# Editing a minibinder against S-adenosylmethionine decarboxylase proenzyme

The target was S-adenosylmethionine decarboxylase proenzyme from Eubacteriales.

Target sequence: MAYQLFLDLYDCNKNKIDDLELVTEIAHKAISDIGAYIVEECSHKFSPIGITYIAVISTSHFSIHTWPEYGYAAIDIFSCDKKIPDSIGEFLKNAFEAKSIKQNRFNRDIKGGA

Starting binder, the initial baseline: GNLTPAERRARIHQLKLMIYNTEVHIESLENNIAALRAMDEKNPAFRAQNKERIAFLQMMKGKLQARLARLQRELAAVEAQ

All structures and outcomes described here came from computational predictions of the interface, not from measurements.

Variant 1. F56A shortened a phenylalanine in the binder's second helix that lay against target C42, S43, H44, F46 and T52. The variant was predicted to bind worse and was dropped. Alanine reached only H44 and F46. Although binder M60 picked up target S43 and T52, a methyl group probably could not replace the ring's broad cover of this surface.

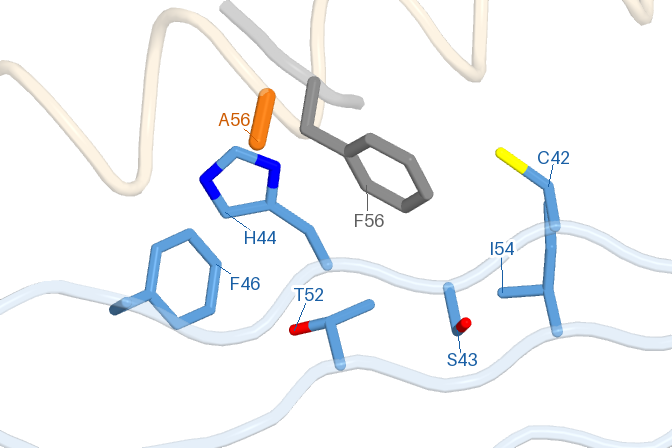
F56A beside target C42, S43, H44, F46 and T52, with the old side chain gray, the new one orange and target residues blue. Throughout, dashed lines are the polar contacts of just the one model drawn; a bond that most other predictions lack is treated as absent in the text.

Variant 2. E52I+M60Y altered the second helix, where E52 touched target F46 and hydrogen-bonded to the S47 backbone, and M60 rested on target C42 and I54. The pair underperformed in silico and was not kept. Isoleucine retained F46 but could not form the hydrogen bond, while tyrosine met the same partners as methionine. Either the lost bond or the stiffer, bulkier ring may have been responsible.

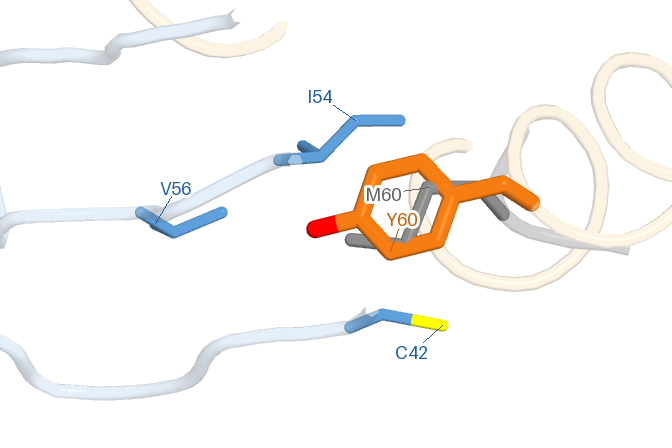
M60Y with target C42, I54 and V56.

Variant 3. Q14Y replaced a first-helix glutamine that only grazed target T59. The result was a poorer predicted binder, so the baseline stood. Tyrosine leaned on T59 and hydrogen-bonded to target S58, and binder N43 gained a bond to target Y70. These added contacts did not explain the decline.

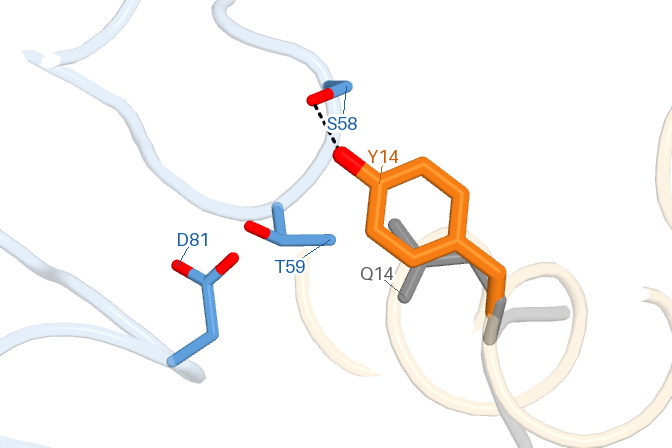
Q14Y with target S58, T59 and D81.

Variant 4. E27P+R53N changed both helices. E27 had scarcely reached target R108, whereas R53 lay against target F46 and W67 and hydrogen-bonded to the T66 backbone. This variant ranked far worse and was discarded. No reliable bound arrangement emerged. Proline could have disrupted the first helix, and asparagine lacked arginine's reach, but their effects were not separated.

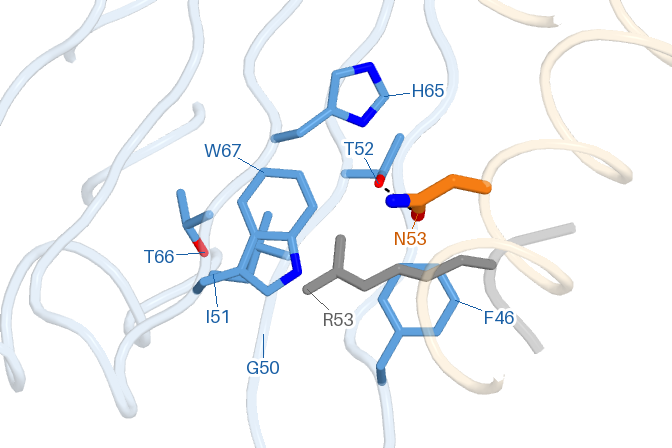
R53N with target F46, T52, T66 and W67.

Variant 5. V24Q put a polar side chain in place of a first-helix valine that contacted target H61 and F78. Predicted binding was about the same, and the baseline was retained. Glutamine kept F78 but left H61, and binder N21 lost its bond to the target S58 backbone. Glutamine's methylene groups may have stood in adequately for valine against the aromatic ring.

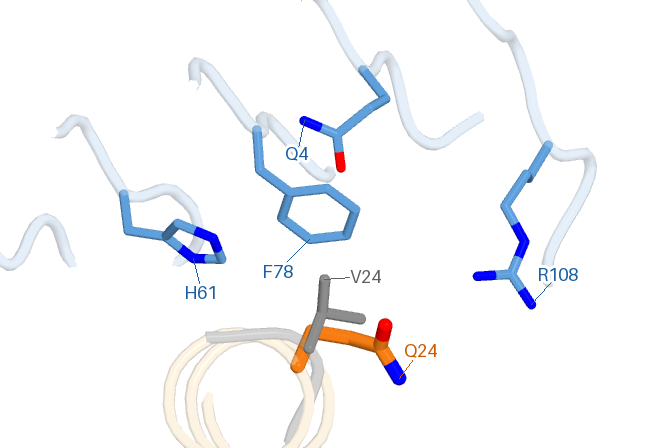
V24Q with target Q4, H61, F78 and R108.

Variant 6. K63M+L64Q edited neighbors in the second helix: K63 formed a salt bridge with target E40, and L64 brushed target V56. The variant was expected to be a weaker binder and was set aside. Both new residues made only glancing contact with those partners, and binder R67 came off V56. Losing the charge pair was a plausible cause, though glutamine may also have packed less well than leucine.

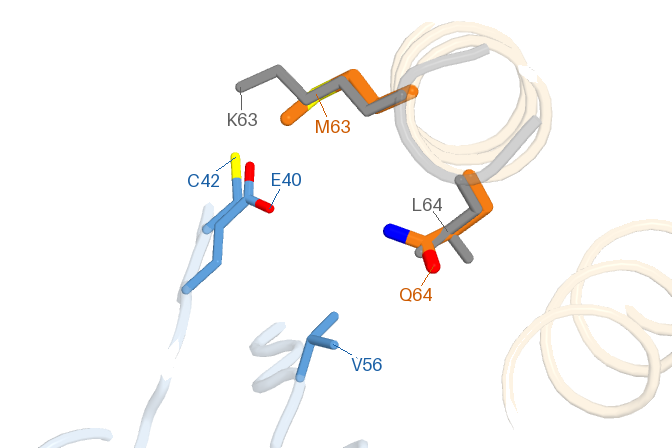
K63M+L64Q with target E40, C42 and V56.

Variant 7. R53I exchanged the arginine lying on target F46 and W67, and bonded to the T66 backbone, for a branched hydrocarbon. It was predicted to bind far worse and was rejected. The model could not place the binder with confidence. This single edit suggested that hydrophobicity was insufficient here, and that the site needed arginine's length and hydrogen-bonding tip.

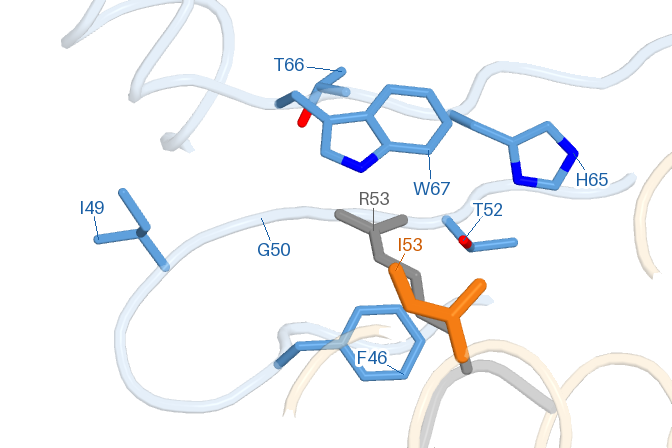
R53I with target F46, T52, T66 and W67.

Variant 8. L29K introduced a charge into the first helix, where leucine had lightly touched target I54. It underperformed by a wide margin in silico and was not adopted. Lysine hydrogen-bonded to target S63 and H65, and binder R53 gained a salt bridge with target E69, but binder N21 lost its bond to the target I57 backbone. The new bonds may not have repaid the cost of partly burying a charge.

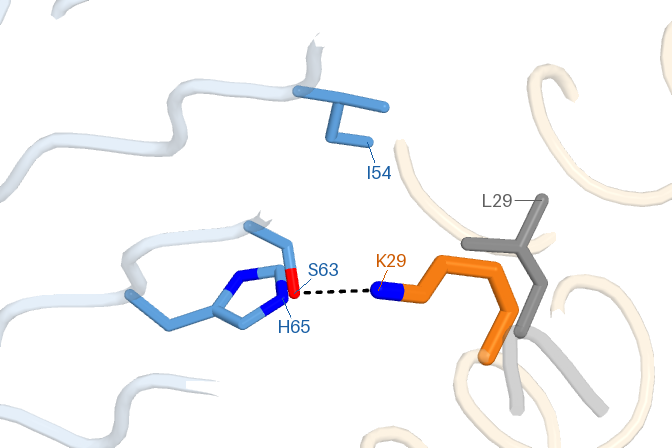
L29K with target I54, S63 and H65.

Variant 9. L17W enlarged a first-helix leucine nestled against target T59, C80 and I110. The variant was a much poorer predicted binder, leaving the baseline unchanged. Tryptophan kept those partners and also reached target M1 and A2. Lost contacts therefore offered no explanation, although the large ring may have fitted awkwardly in a space suited to leucine.

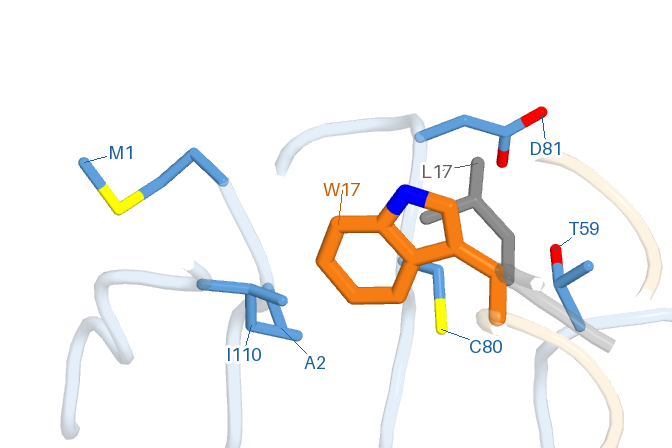
L17W with target M1, A2, T59, C80 and I110.

Variant 10. F56R placed a charged side chain where the binder's phenylalanine had covered target C42, S43, H44, F46 and T52. It ranked far worse and was abandoned. The prediction gave no dependable binding position. Together with F56A, this suggested that the patch favored a large nonpolar face, which neither alanine nor arginine supplied.

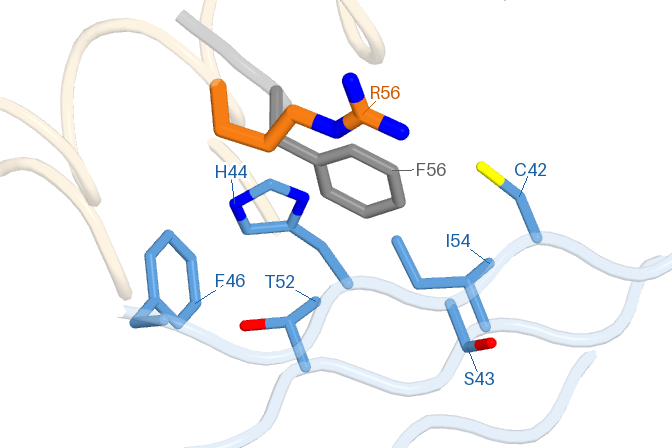
F56R with target C42, S43, H44, F46 and T52.

Variant 11. N21H+V24E altered adjacent turns of the first helix. N21 hydrogen-bonded to target H61 and the backbone of I57, S58 and S60, while V24 touched target H61 and F78. The pair was expected to be a far weaker binder and was discarded. How it would dock was uncertain. Histidine may have broken the asparagine's network, or glutamate may have brought an unwelcome charge to a site that had tolerated neutral glutamine.

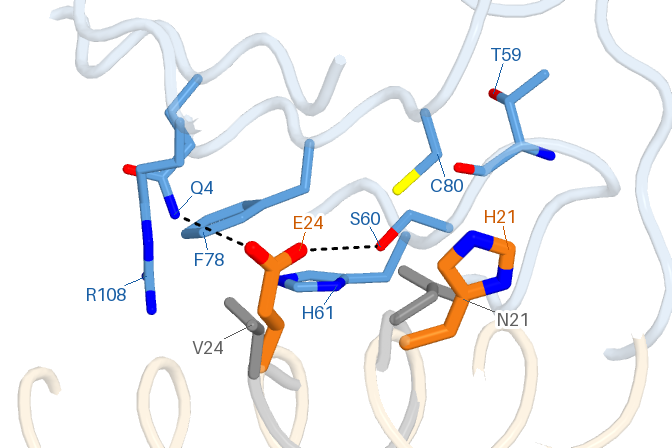
N21H+V24E with target T59, S60, H61 and F78.

Variant 12. S28N+F56Y changed a first-helix serine hydrogen-bonded to target D76 and the phenylalanine spanning target C42, S43, H44, F46 and T52. The combination was predicted to bind worse and was not carried forward. Asparagine kept D76 and added a bond to target H61. Tyrosine lost C42 and S43, and binder K63 lost its salt bridge. The added hydroxyl may have displaced the ring, but neither edit was tested alone.

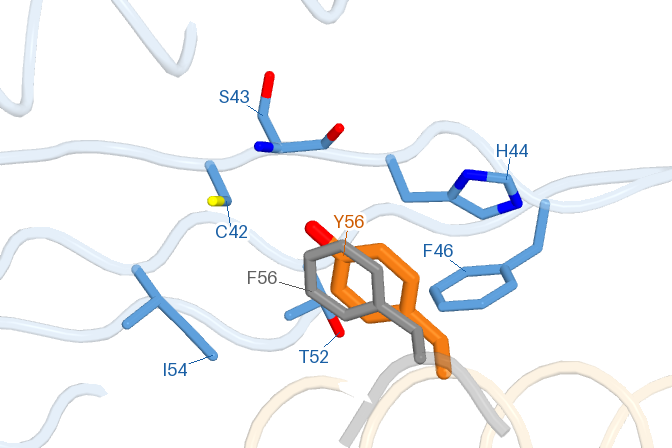
F56Y with target C42, S43, H44, F46 and T52.

Variant 13. Q14A+E52P replaced the glutamine skimming target T59 and the glutamate that contacted target F46 and the S47 backbone. It ranked worse, and the baseline stayed. Alanine still skimmed T59, but proline lost the S47 bond and most of its contact with F46. Binder Q49 also lost its bond to the target I49 backbone, so proline may have unsettled the helix beside this loop.

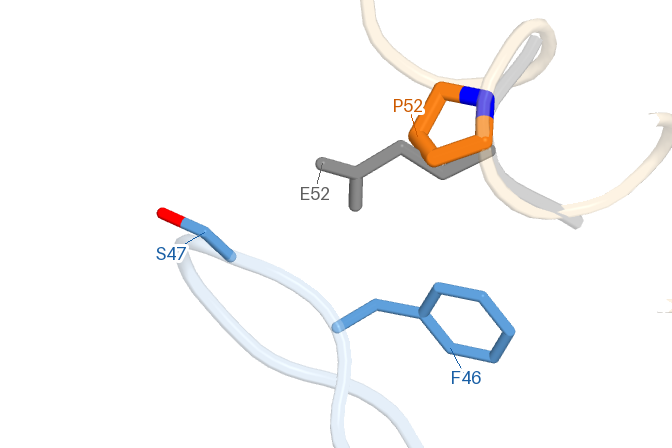
E52P with target F46 and S47.

Variant 14. M18E substituted an acid for a first-helix methionine resting on target S58. The variant outperformed the baseline in silico and became the new baseline. Glutamate rested on the same serine, so the contacts did not account for the gain. A charged, helix-friendly residue may simply have suited this position beside a polar loop.

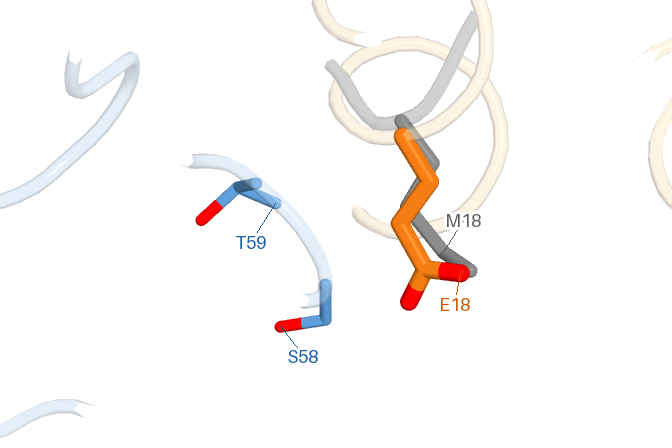
M18E with target S58 and T59.

Variant 15. N21Q lengthened the binder asparagine that bonded to target H61 and the backbone of I57, S58 and S60. It was a poorer predicted binder and was dropped. Glutamine bonded instead to the T59 backbone and touched S60 and C80, while binder L17, E18 and V24 each lost a contact. The extra methylene probably put the amide out of register with the loop.

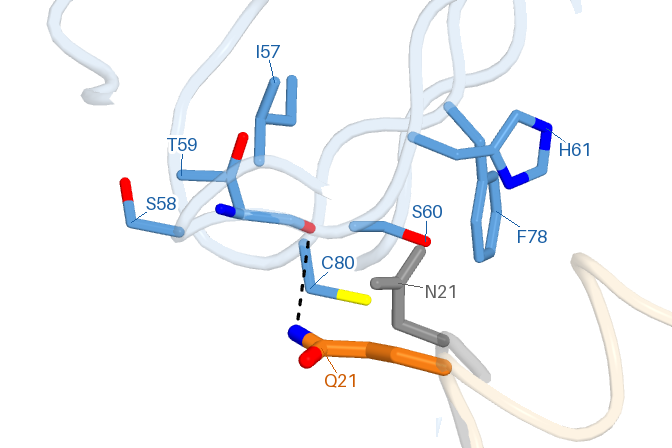
N21Q with target I57, S58, T59, S60 and H61.

Variant 16. F46R replaced a phenylalanine in the binder's second helix that leaned on target Y70. This variant was expected to be a stronger binder, and it took over as the baseline with E18 retained. Arginine formed a salt bridge with target E69. Pairing with that nearby acid was apparently worth more than the aromatic contact.

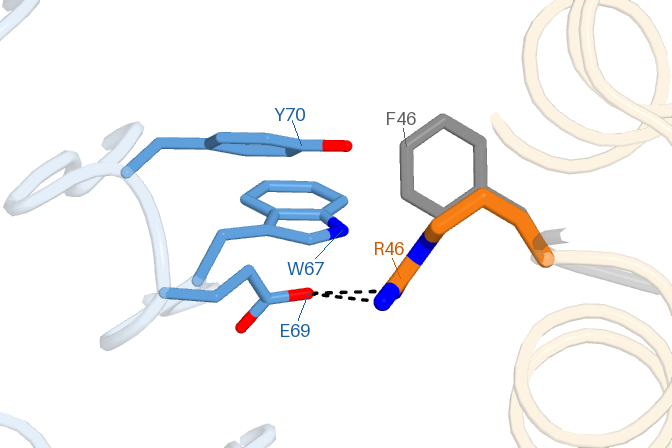
Binder edit F46R with target W67, E69 and Y70.

Variant 17. L17D+R67K changed the first-helix leucine by target T59 and C80 and the second-helix arginine lying on target V56. The pair was predicted to bind far worse and was rejected. No trustworthy complex was obtained. A short, charged aspartate in place of nonpolar leucine seemed the likelier cause, though the milder lysine edit could not be excluded.

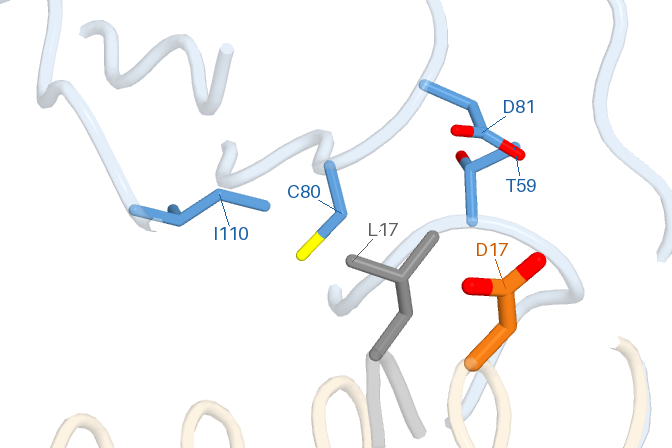
L17D with target T59, C80, D81 and I110.

Variant 18. E18N exchanged the binder glutamate on target S58 for a shorter, neutral amide. It underperformed in silico, so E18 stayed. Asparagine still touched S58, while binder M60 and K63 both lost contact with target C42. Polarity alone did not seem to be enough at position 18, where glutamate's charge, length or helix preference may have mattered.

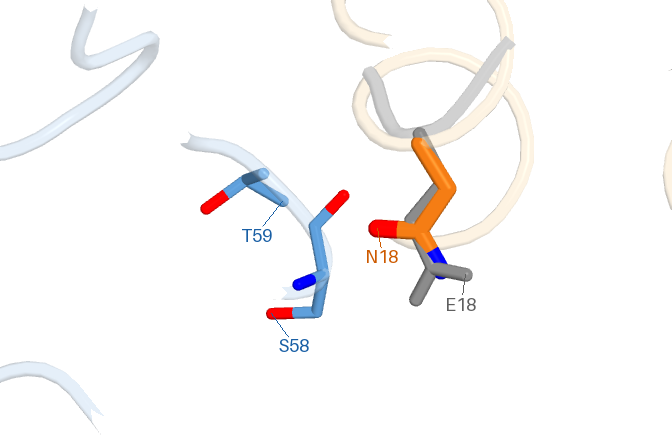
E18N with target S58 and T59.

Variant 19. N32H+Q49Y replaced a first-helix asparagine hydrogen-bonded to target H65 and a second-helix glutamine that touched target F46 and bonded to the I49 backbone. The variant ranked better and became the baseline. Histidine packed against H65. Tyrosine kept glutamine's contacts and extended over target S47 and P48, while binder R53 gained bonds to target T52 and the I51 backbone. Fuller coverage of the loop may have helped, but the credit could not be divided between the edits.

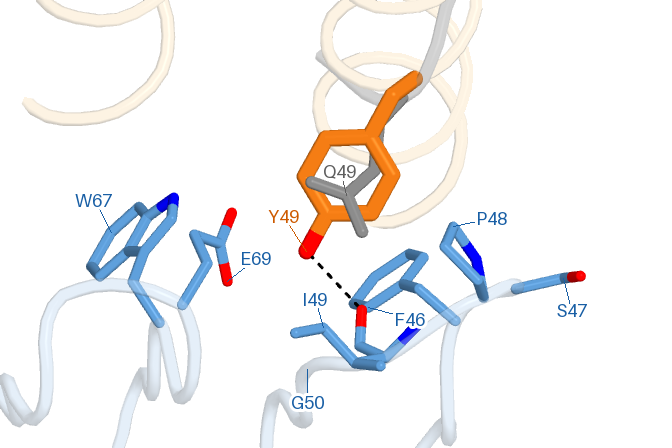
Q49Y with target F46, S47, P48 and I49.

The best design overall was variant 19, carrying M18E+N32H+F46R+Q49Y. It ranked far better than the start, and its interface was predicted with confidence.

Final sequence: GNLTPAERRARIHQLKLEIYNTEVHIESLENHIAALRAMDEKNPARRAYNKERIAFLQMMKGKLQARLARLQRELAAVEAQ

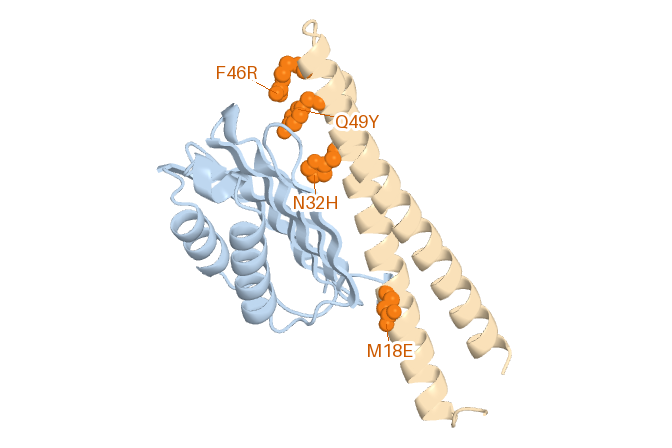
The final complex, with the target pale blue, the binder pale orange and side chains that differ from the start as orange spheres.

For this target, the predictions favored an interface carried by binder L17, N21, R53 and F56. On the first helix, that meant a medium-sized hydrophobic residue at 17 against target T59 and C80, and asparagine's short amide at 21 to bond with the backbone around target S58 and with H61. On the second, it meant arginine at 53 reaching across target F46 and W67 to backbone partners, and phenylalanine at 56 covering the patch around target C42, H44 and F46.

Around these positions, the predictions favored binder E18 beside target S58, binder R46 paired with target E69, and the combination of binder H32 on target H65 with binder Y49 on the target's F46–I49 loop. Binder K63, paired with target E40, appeared worth keeping, although it was changed only alongside another edit. Position 24 tolerated glutamine as well as valine.

The predictions argued against tyrosine at 14, tryptophan at 17, a longer amide at 21, lysine at 29, a shorter side chain at 53, and a small or charged one at 56. Prolines within the helices and acids at 17 or 24 also appeared only in poorer variants, though always with a second edit. Extra contacts alone were an unreliable guide, since several variants gained them and still ranked worse.